# Design review: a nanobody against DNA polymerase III subunit chi

The target is DNA polymerase III subunit chi from an unclassified Gilvimarinus.

Target sequence: MTRIDFYVLQSNDTQTRFEFACRLLDKAVKGDHQSVVALNSSQDQSTLEHTLLHFRPETYLPFRSHSDKDSAEPIILDTSGQGPYHDILICLKDELPENFSQYQRVIEIVTQDAHTLKSTRAHWAFFKDRGYPVHHHTV

Starting nanobody, numbered sequentially along the chain: QVQLVETGGGLVQPGGSLRLSCTASGFTLSDLLMTWYRQAPGKQRELVAVIDTDDGSTNYTDSVRGRFTISRDNTKNMVYLQMNSLKPEDTAVYYCNVFGDDSWGQGTQVTVSS

All structures and binding effects described here are computed predictions, and none has been measured.

## CDR2 and the neighboring loops

Design 1 makes Asp54Trp and Asn59His in CDR2 of the starting nanobody, the initial template. Asp54 forms a salt bridge with target Lys128, while Asn59 hydrogen-bonds to the backbone and side chain of target His136 and rests against target Thr138. The prediction suggests that the pair leaves affinity far lower. No reliable binding pose emerges, so neither substitution can be singled out.

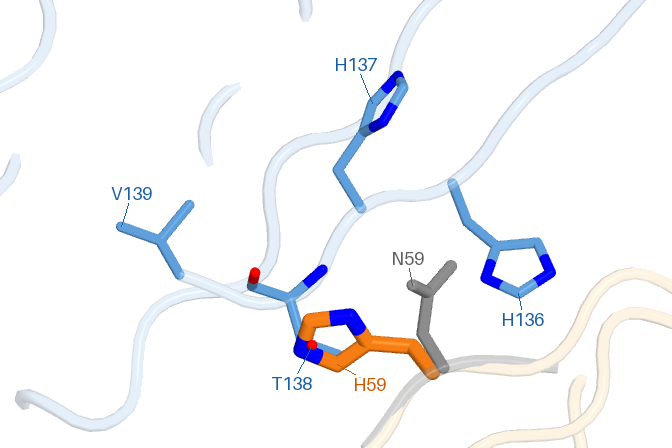
Asn59His overlaid on the template's pose, with the old side chain gray, the new one orange, and target His136, His137, Thr138 and Val139 blue. Each close-up shows one of several predicted models, with close polar atoms joined by dashes; only those that persist from model to model count as bonds in the text.

Design 2 combines Leu33Phe in CDR1 with Val98Phe in CDR3. Leu33 lies against target Trp124 and His136, and Val98 against target Arg121. The variant's predicted grip on the target loosens sharply. Its placement is uncertain, and crowding by the added rings is only one possible cause.

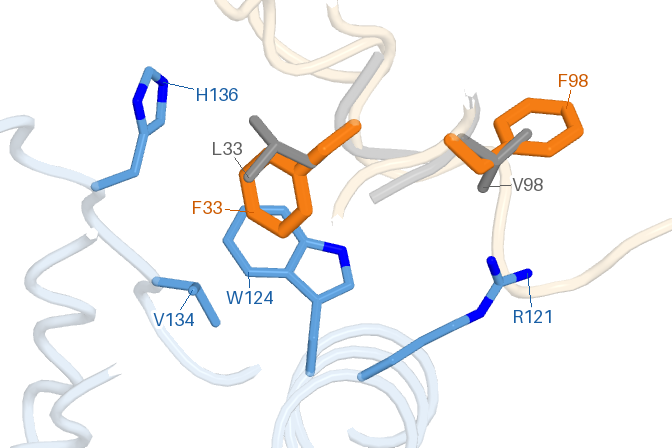
Leu33Phe and Val98Phe overlaid on the template's pose, with target Arg121, Trp124, Val134 and His136.

Design 3 makes Asp31Asn in CDR1 and Val50Ile in CDR2. Asp31 only grazes target Trp124, and Val50 sits against target His136 and Thr138. For binding to the target, the prediction is favorable, and this design becomes the template. Asn31 now meets target Lys128 and Ile50 extends to target Val8, although binder Phe99 leaves target Thr120. Isoleucine's extra carbon may fill hydrophobic space, but either substitution could supply the gain.

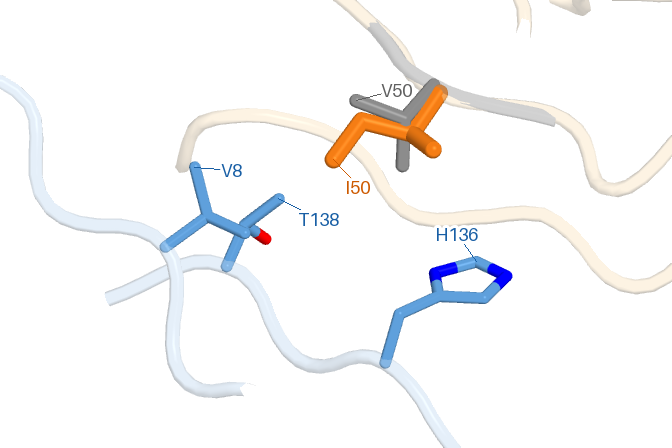
Val50Ile beside target Val8, His136 and Thr138.

Design 4 pairs Leu32Tyr in CDR1 with Asn59Gly. Leu32 brushes target Trp124, while Asn59 hydrogen-bonds to target His136 and lies along His137 and Thr138. It would seem that the pair leaves predicted affinity higher, and both substitutions enter the template.

The contacts explain this poorly. Tyr32 finds no steady partner, Gly59 hardly reaches the target, binder Ile50 and Tyr60 lose target Thr138, and binder Thr61 loses target Gln10. New packing in CDR3, of Phe99 against target Thr120 and Asp101 against target Arg121, may compensate.

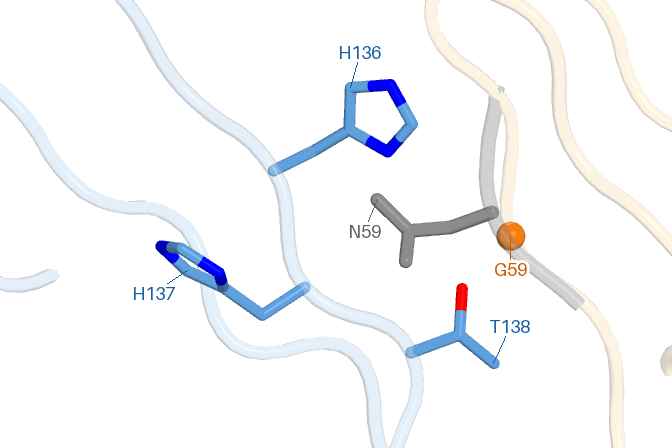
Asn59Gly beside target His136, His137 and Thr138.

## The surface around target Trp124, Lys128 and His136

Design 5 makes Leu33Phe and, in CDR2, Thr58Ala. Leu33 contacts target Trp124 and His136, and Thr58 just reaches that histidine. The modelled grip weakens greatly. With no dependable pose, there are no contacts to explain why. Leu33Phe is shared with design 2, but neither design tests it alone.

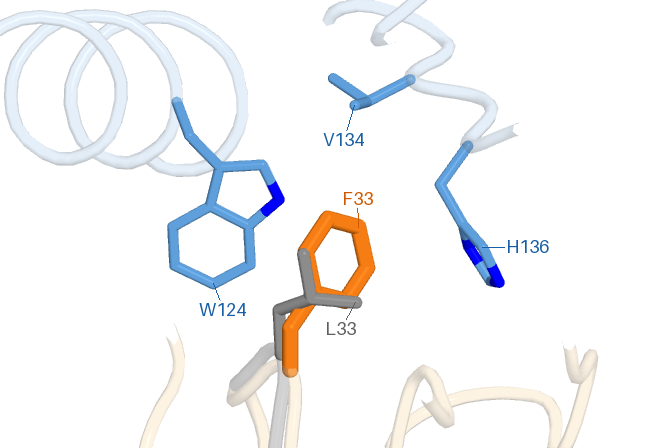
Leu33Phe with target Trp124, Val134 and His136.

Design 6 introduces Asn31Phe, Ile50Pro and Gly59Leu. In this template Asn31 skims target Lys128, Ile50 presses against target Val8 and His136, and Gly59 lightly touches target His136 and Thr138. The expected effect on binding is strongly unfavorable. The nanobody cannot be placed with confidence. Proline lacks a backbone NH and may disturb the strand at the start of CDR2, though the other substitutions could also contribute.

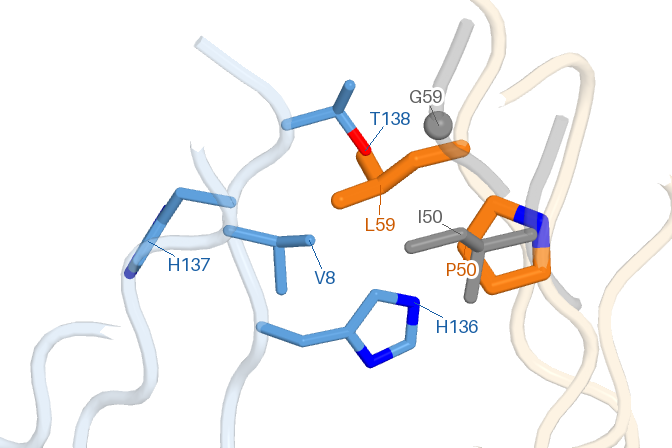
Ile50Pro and Gly59Leu with target Val8, His136, His137 and Thr138.

Design 7 makes Asn31Trp and Val98Asp, replacing residues in marginal contact with target Lys128 and Arg121, respectively. The pair appears to leave computed affinity much lower. Trp31 only grazes target Trp124 and Lys128, but Asp98 forms a salt bridge with target Arg121. Binder Phe99 gains a backbone hydrogen bond to that arginine, and binder Asp54 settles against target Lys128. These gains do not account for the outcome. Perhaps stripping water from the new carboxylate costs more than its salt bridge returns.

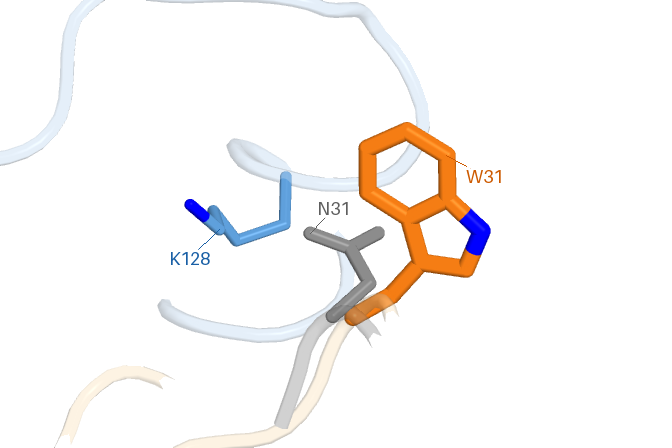
Asn31Trp beside target Lys128.

Design 8 combines Leu33Phe, Asp54Gly and Gly59Asn. Leu33 rests on target Trp124 and His136, Asp54 pairs with the charge of target Lys128, and Gly59 scarcely meets target His136 and Thr138. The variant's predicted grip tightens, making it the new template.

Phe33 spans target Trp124, Lys128, Val134 and His136, and the restored Asn59 recovers its hydrogen bonds to target His136. Gly54 has no steady contact, but binder Asn31 now hydrogen-bonds to target Lys128 and binder Tyr32 leans on target Trp124. Binder Phe99 gives up target Thr120 and Arg121. Since Phe33 also appears in designs 2 and 5, its value probably depends on its neighbors. Both of those retain Asp54, so glycine may let the loops and the lysine adjust around the ring, although this comparison cannot isolate that effect.

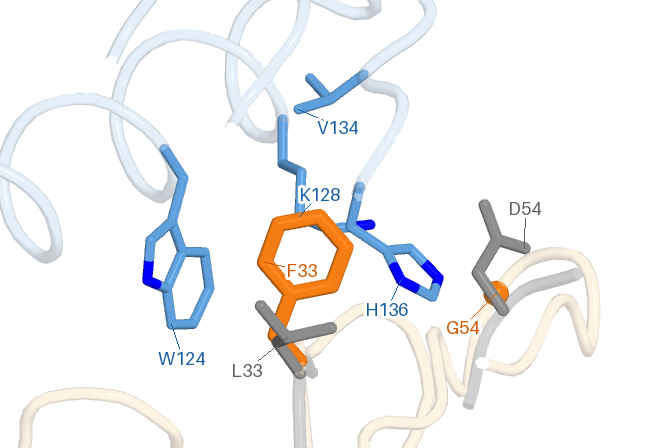
Leu33Phe and Asp54Gly with target Trp124, Lys128, Val134 and His136.

Design 9 makes Asn31Thr, Ile50Ser and Asn59Trp. Asn31 and Asn59 hydrogen-bond to target Lys128 and His136, respectively, and Ile50 covers target Val8 and His136. The binding prediction is highly unfavorable. No trustworthy pose results. Plausibly, serine gives up hydrophobic packing while tryptophan cannot reproduce the bonding of the smaller amide.

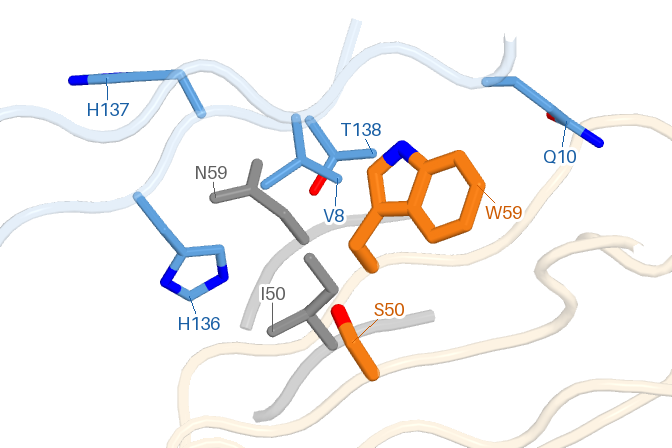
Asn59Trp and Ile50Ser with target Val8, Gln10, His136 and Thr138.

Design 10 makes Tyr32Glu and Phe33Met. Both original rings contact target Trp124, and Phe33 also reaches target Lys128, Val134 and His136. It would seem that the pair leaves modelled affinity lower. Glu32 only brushes the tryptophan, which is all that Met33 retains. Binder Val98 loses it, and binder Phe99 trades target Val8 and Leu117 for Arg121. Flexible side chains probably cover this patch less well than rings, and added packing by binder Leu47 and Ile50 does not make up the difference.

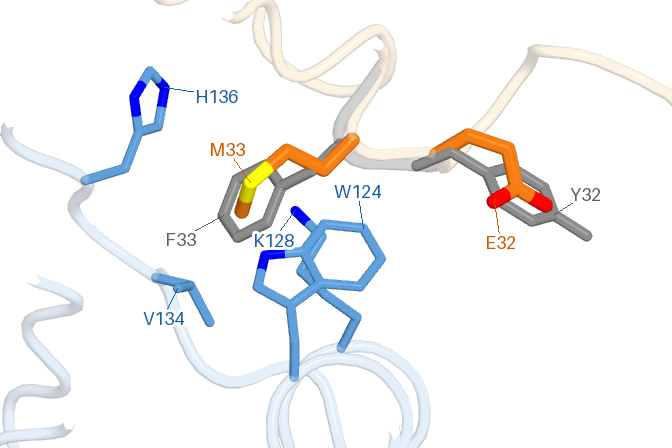
Phe33Met and Tyr32Glu with target Trp124, Lys128, Val134 and His136.

## CDR3 and the target helix

Design 11 pairs Ser57Tyr in CDR2 with Gly100Tyr in CDR3. Ser57 hydrogen-bonds to target His136 through both backbone and side chain, and Gly100 skims target Leu117, Lys118 and Arg121. The computed grip loosens markedly. The nanobody adopts a different pose, with Tyr57 against target Arg23. Tyr100 hydrogen-bonds to the backbone of target Leu24 and contacts target Lys27, Ala28 and Ile88. The move suggests that the original interface has no room for one or both tyrosines.

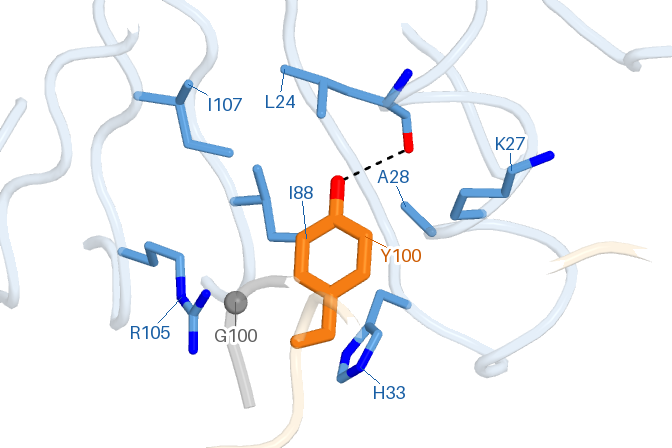
Gly100Tyr with the template overlaid on the new pose, showing target residues including Leu24, Lys27, Ala28 and Ile88.

Design 12 makes Asn31Gln, Phe99Val and Gly100Ser. Asn31 bonds to target Lys128, Phe99 sits among target Val8, Val110, Leu117 and Trp124, and Gly100 grazes the target helix. The predicted effect on binding is very unfavorable. Gln31 loses the hydrogen bond, and Ser100 makes only glancing contact. Val99 touches target Arg121 and Trp124 but misses the valines and leucine. New hydrogen bonds to that arginine, from the Val99 backbone and binder Asn97, apparently cannot replace the lost interactions.

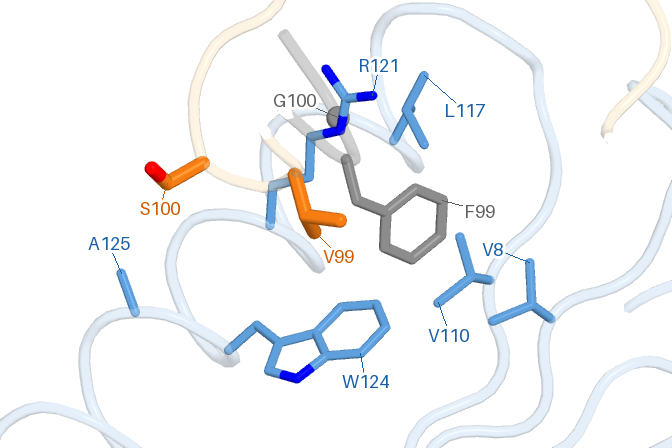
Phe99Val and Gly100Ser with target Val8, Val110, Leu117, Arg121 and Trp124.

Design 13 makes Asn31Gly, Phe99Trp and Gly100Ala, again replacing the residues that meet target Lys128, the hydrophobic patch and the helix. This set appears to leave expected affinity far lower. Trp99 contacts target Phe6 and Val110 but lacks the packing against target Val8, Leu117 and Trp124. Gly31 and Ala100 hardly touch the target, and binder Phe33 loses target Lys128. Read with design 12, this suggests that shape matters more than bulk at position 99, though both designs also alter positions 31 and 100.

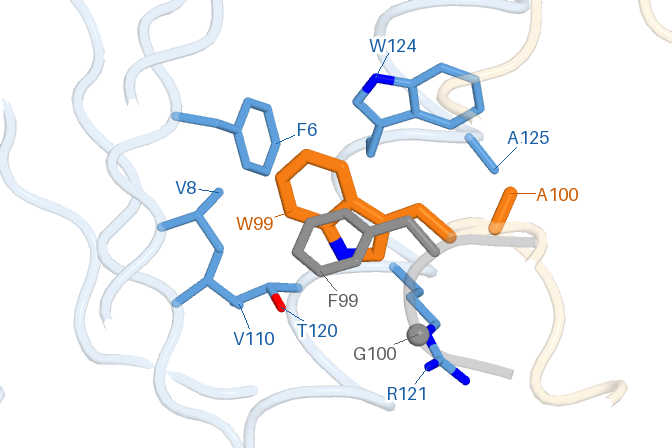
Phe99Trp and Gly100Ala with target Phe6, Val8, Val110, Arg121 and Trp124.

## CDR1 and its packing partners

Design 14 combines Phe33Tyr with Asp101Thr in CDR3. Phe33 lies among target Trp124, Lys128, Val134 and His136, while Asp101 just reaches target Arg121. The variant's modelled grip slackens severely. Its pose is unresolved. A hydroxyl buried without a partner could be costly, as could removing a negative charge near the arginine.

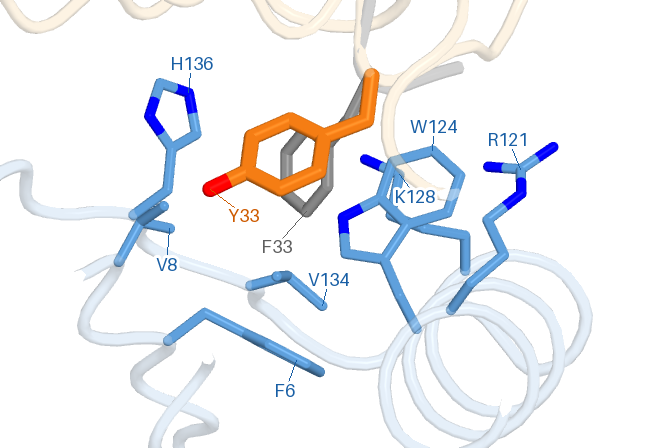
Phe33Tyr among target residues including Trp124, Lys128, Val134 and His136.

Design 15 makes Ser30Lys in CDR1 along with the reversions Phe33Leu and Ile50Val. Ser30 has no steady partner, Phe33 spans the patch between target Trp124 and His136, and Ile50 meets target Val8 and His136. For binding, the prediction is strongly unfavorable. Lys30 remains unengaged, Leu33 loses target Lys128 and Val134, and Val50 loses target Val8. Binder Asn31 also loses its hydrogen bond, and binder Tyr32 and Val98 come off target Trp124. The smaller side chains probably underfill the interface, despite new packing by binder Asp52 and Phe99.

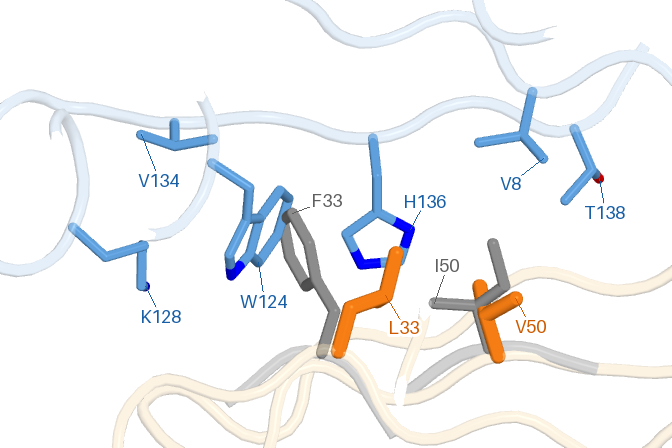
Phe33Leu and Ile50Val with target Val8, Trp124, Lys128, Val134 and His136.

Design 16 introduces Tyr32Ile, Asn59Tyr and Phe99Ile. Tyr32 rests on target Trp124, Asn59 bonds to target His136, and Phe99 contacts target Val8, Val110, Leu117 and Trp124. It would seem that these leave predicted affinity much lower. No convincing pose is available to explain the drop, though disturbing all three loops together may remove too much support.

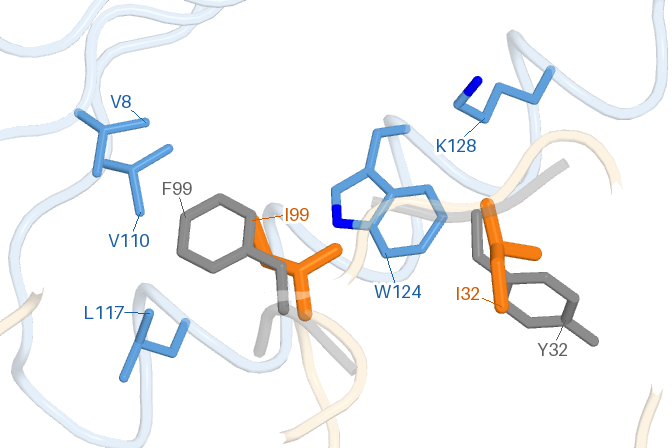
Phe99Ile and Tyr32Ile overlaid on the template's pose, with target Val8, Val110, Leu117, Trp124 and Lys128.

Design 17 makes Tyr32Val and Phe33Leu. Tyr32 leans on target Trp124, which Phe33 contacts along with target Lys128, Val134 and His136. The variant's expected grip loosens. Val32 merely grazes the tryptophan, and Leu33 keeps only target Trp124 and His136. Nearby packing shifts much as in design 10, supporting the inference that the adjacent aromatic rings suit this surface in this template.

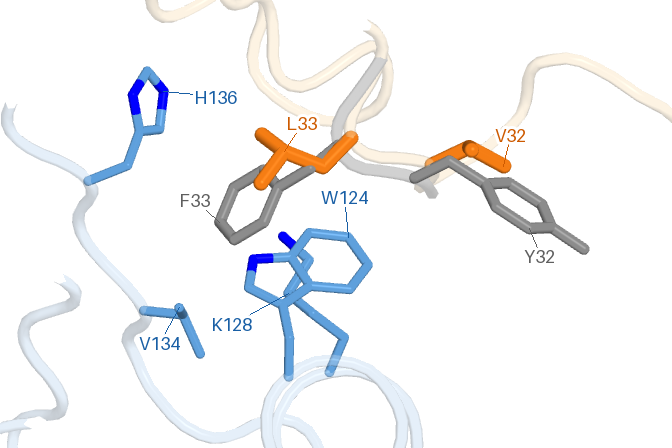
Phe33Leu and Tyr32Val with target Trp124, Lys128, Val134 and His136.

## The whole interface

Design 8 is the best overall, with predicted binding far better than that of the starting nanobody. It carries Asp31Asn, Leu32Tyr, Leu33Phe, Val50Ile and Asp54Gly, and its interface is modelled with confidence.

Final sequence: QVQLVETGGGLVQPGGSLRLSCTASGFTLSNYFMTWYRQAPGKQRELVAIIDTGDGSTNYTDSVRGRFTISRDNTKNMVYLQMNSLKPEDTAVYYCNVFGDDSWGQGTQVTVSS

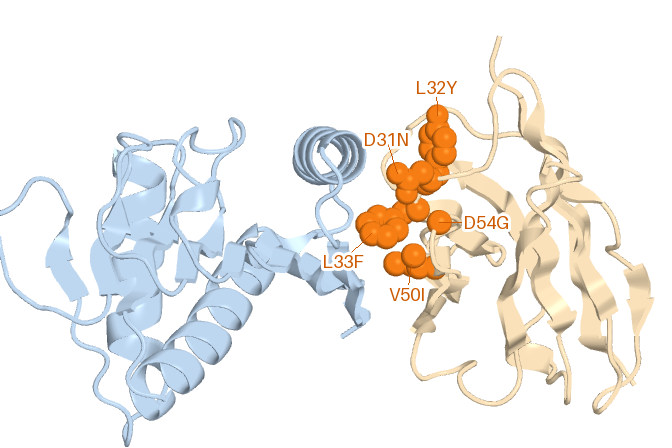
The final complex, with the target pale blue, the binder pale orange and side chains that differ from the start as orange spheres.

The predictions favor a binder that surrounds target Trp124 with closely fitting aromatic and hydrophobic side chains: Tyr32, Phe33, Val98 and Phe99. Phe33 reaches across to target Val134 and His136, Phe99 to target Val8, Val110 and Leu117, and Ile50 links target Val8 with His136. Phe33 is favored only in the company of Gly54 and Asn59, so these are best carried together.

Around that core, the predictions favor compact polar residues: Asn31 and Asp52 for target Lys128, and Ser57 and Asn59 for target His136, although an earlier template tolerates Gly59. The framework adds hydrogen bonds from Tyr37 to target Gln112, Gln44 to target Asn12, Thr61 and the Leu47 backbone to target Gln10, and the Tyr60 backbone to target Thr138. Those framework positions and Asp52 remain untested.

The predictions disfavor designs with bulky side chains at binder positions 57, 59 or 100, smaller residues or proline at 50, or replacements for the rings at 32, 33 and 99. New polar bonds to target Arg121 are not enough to rescue a design. Because every design changes several residues, these preferences are firmer for the combinations than for any single position.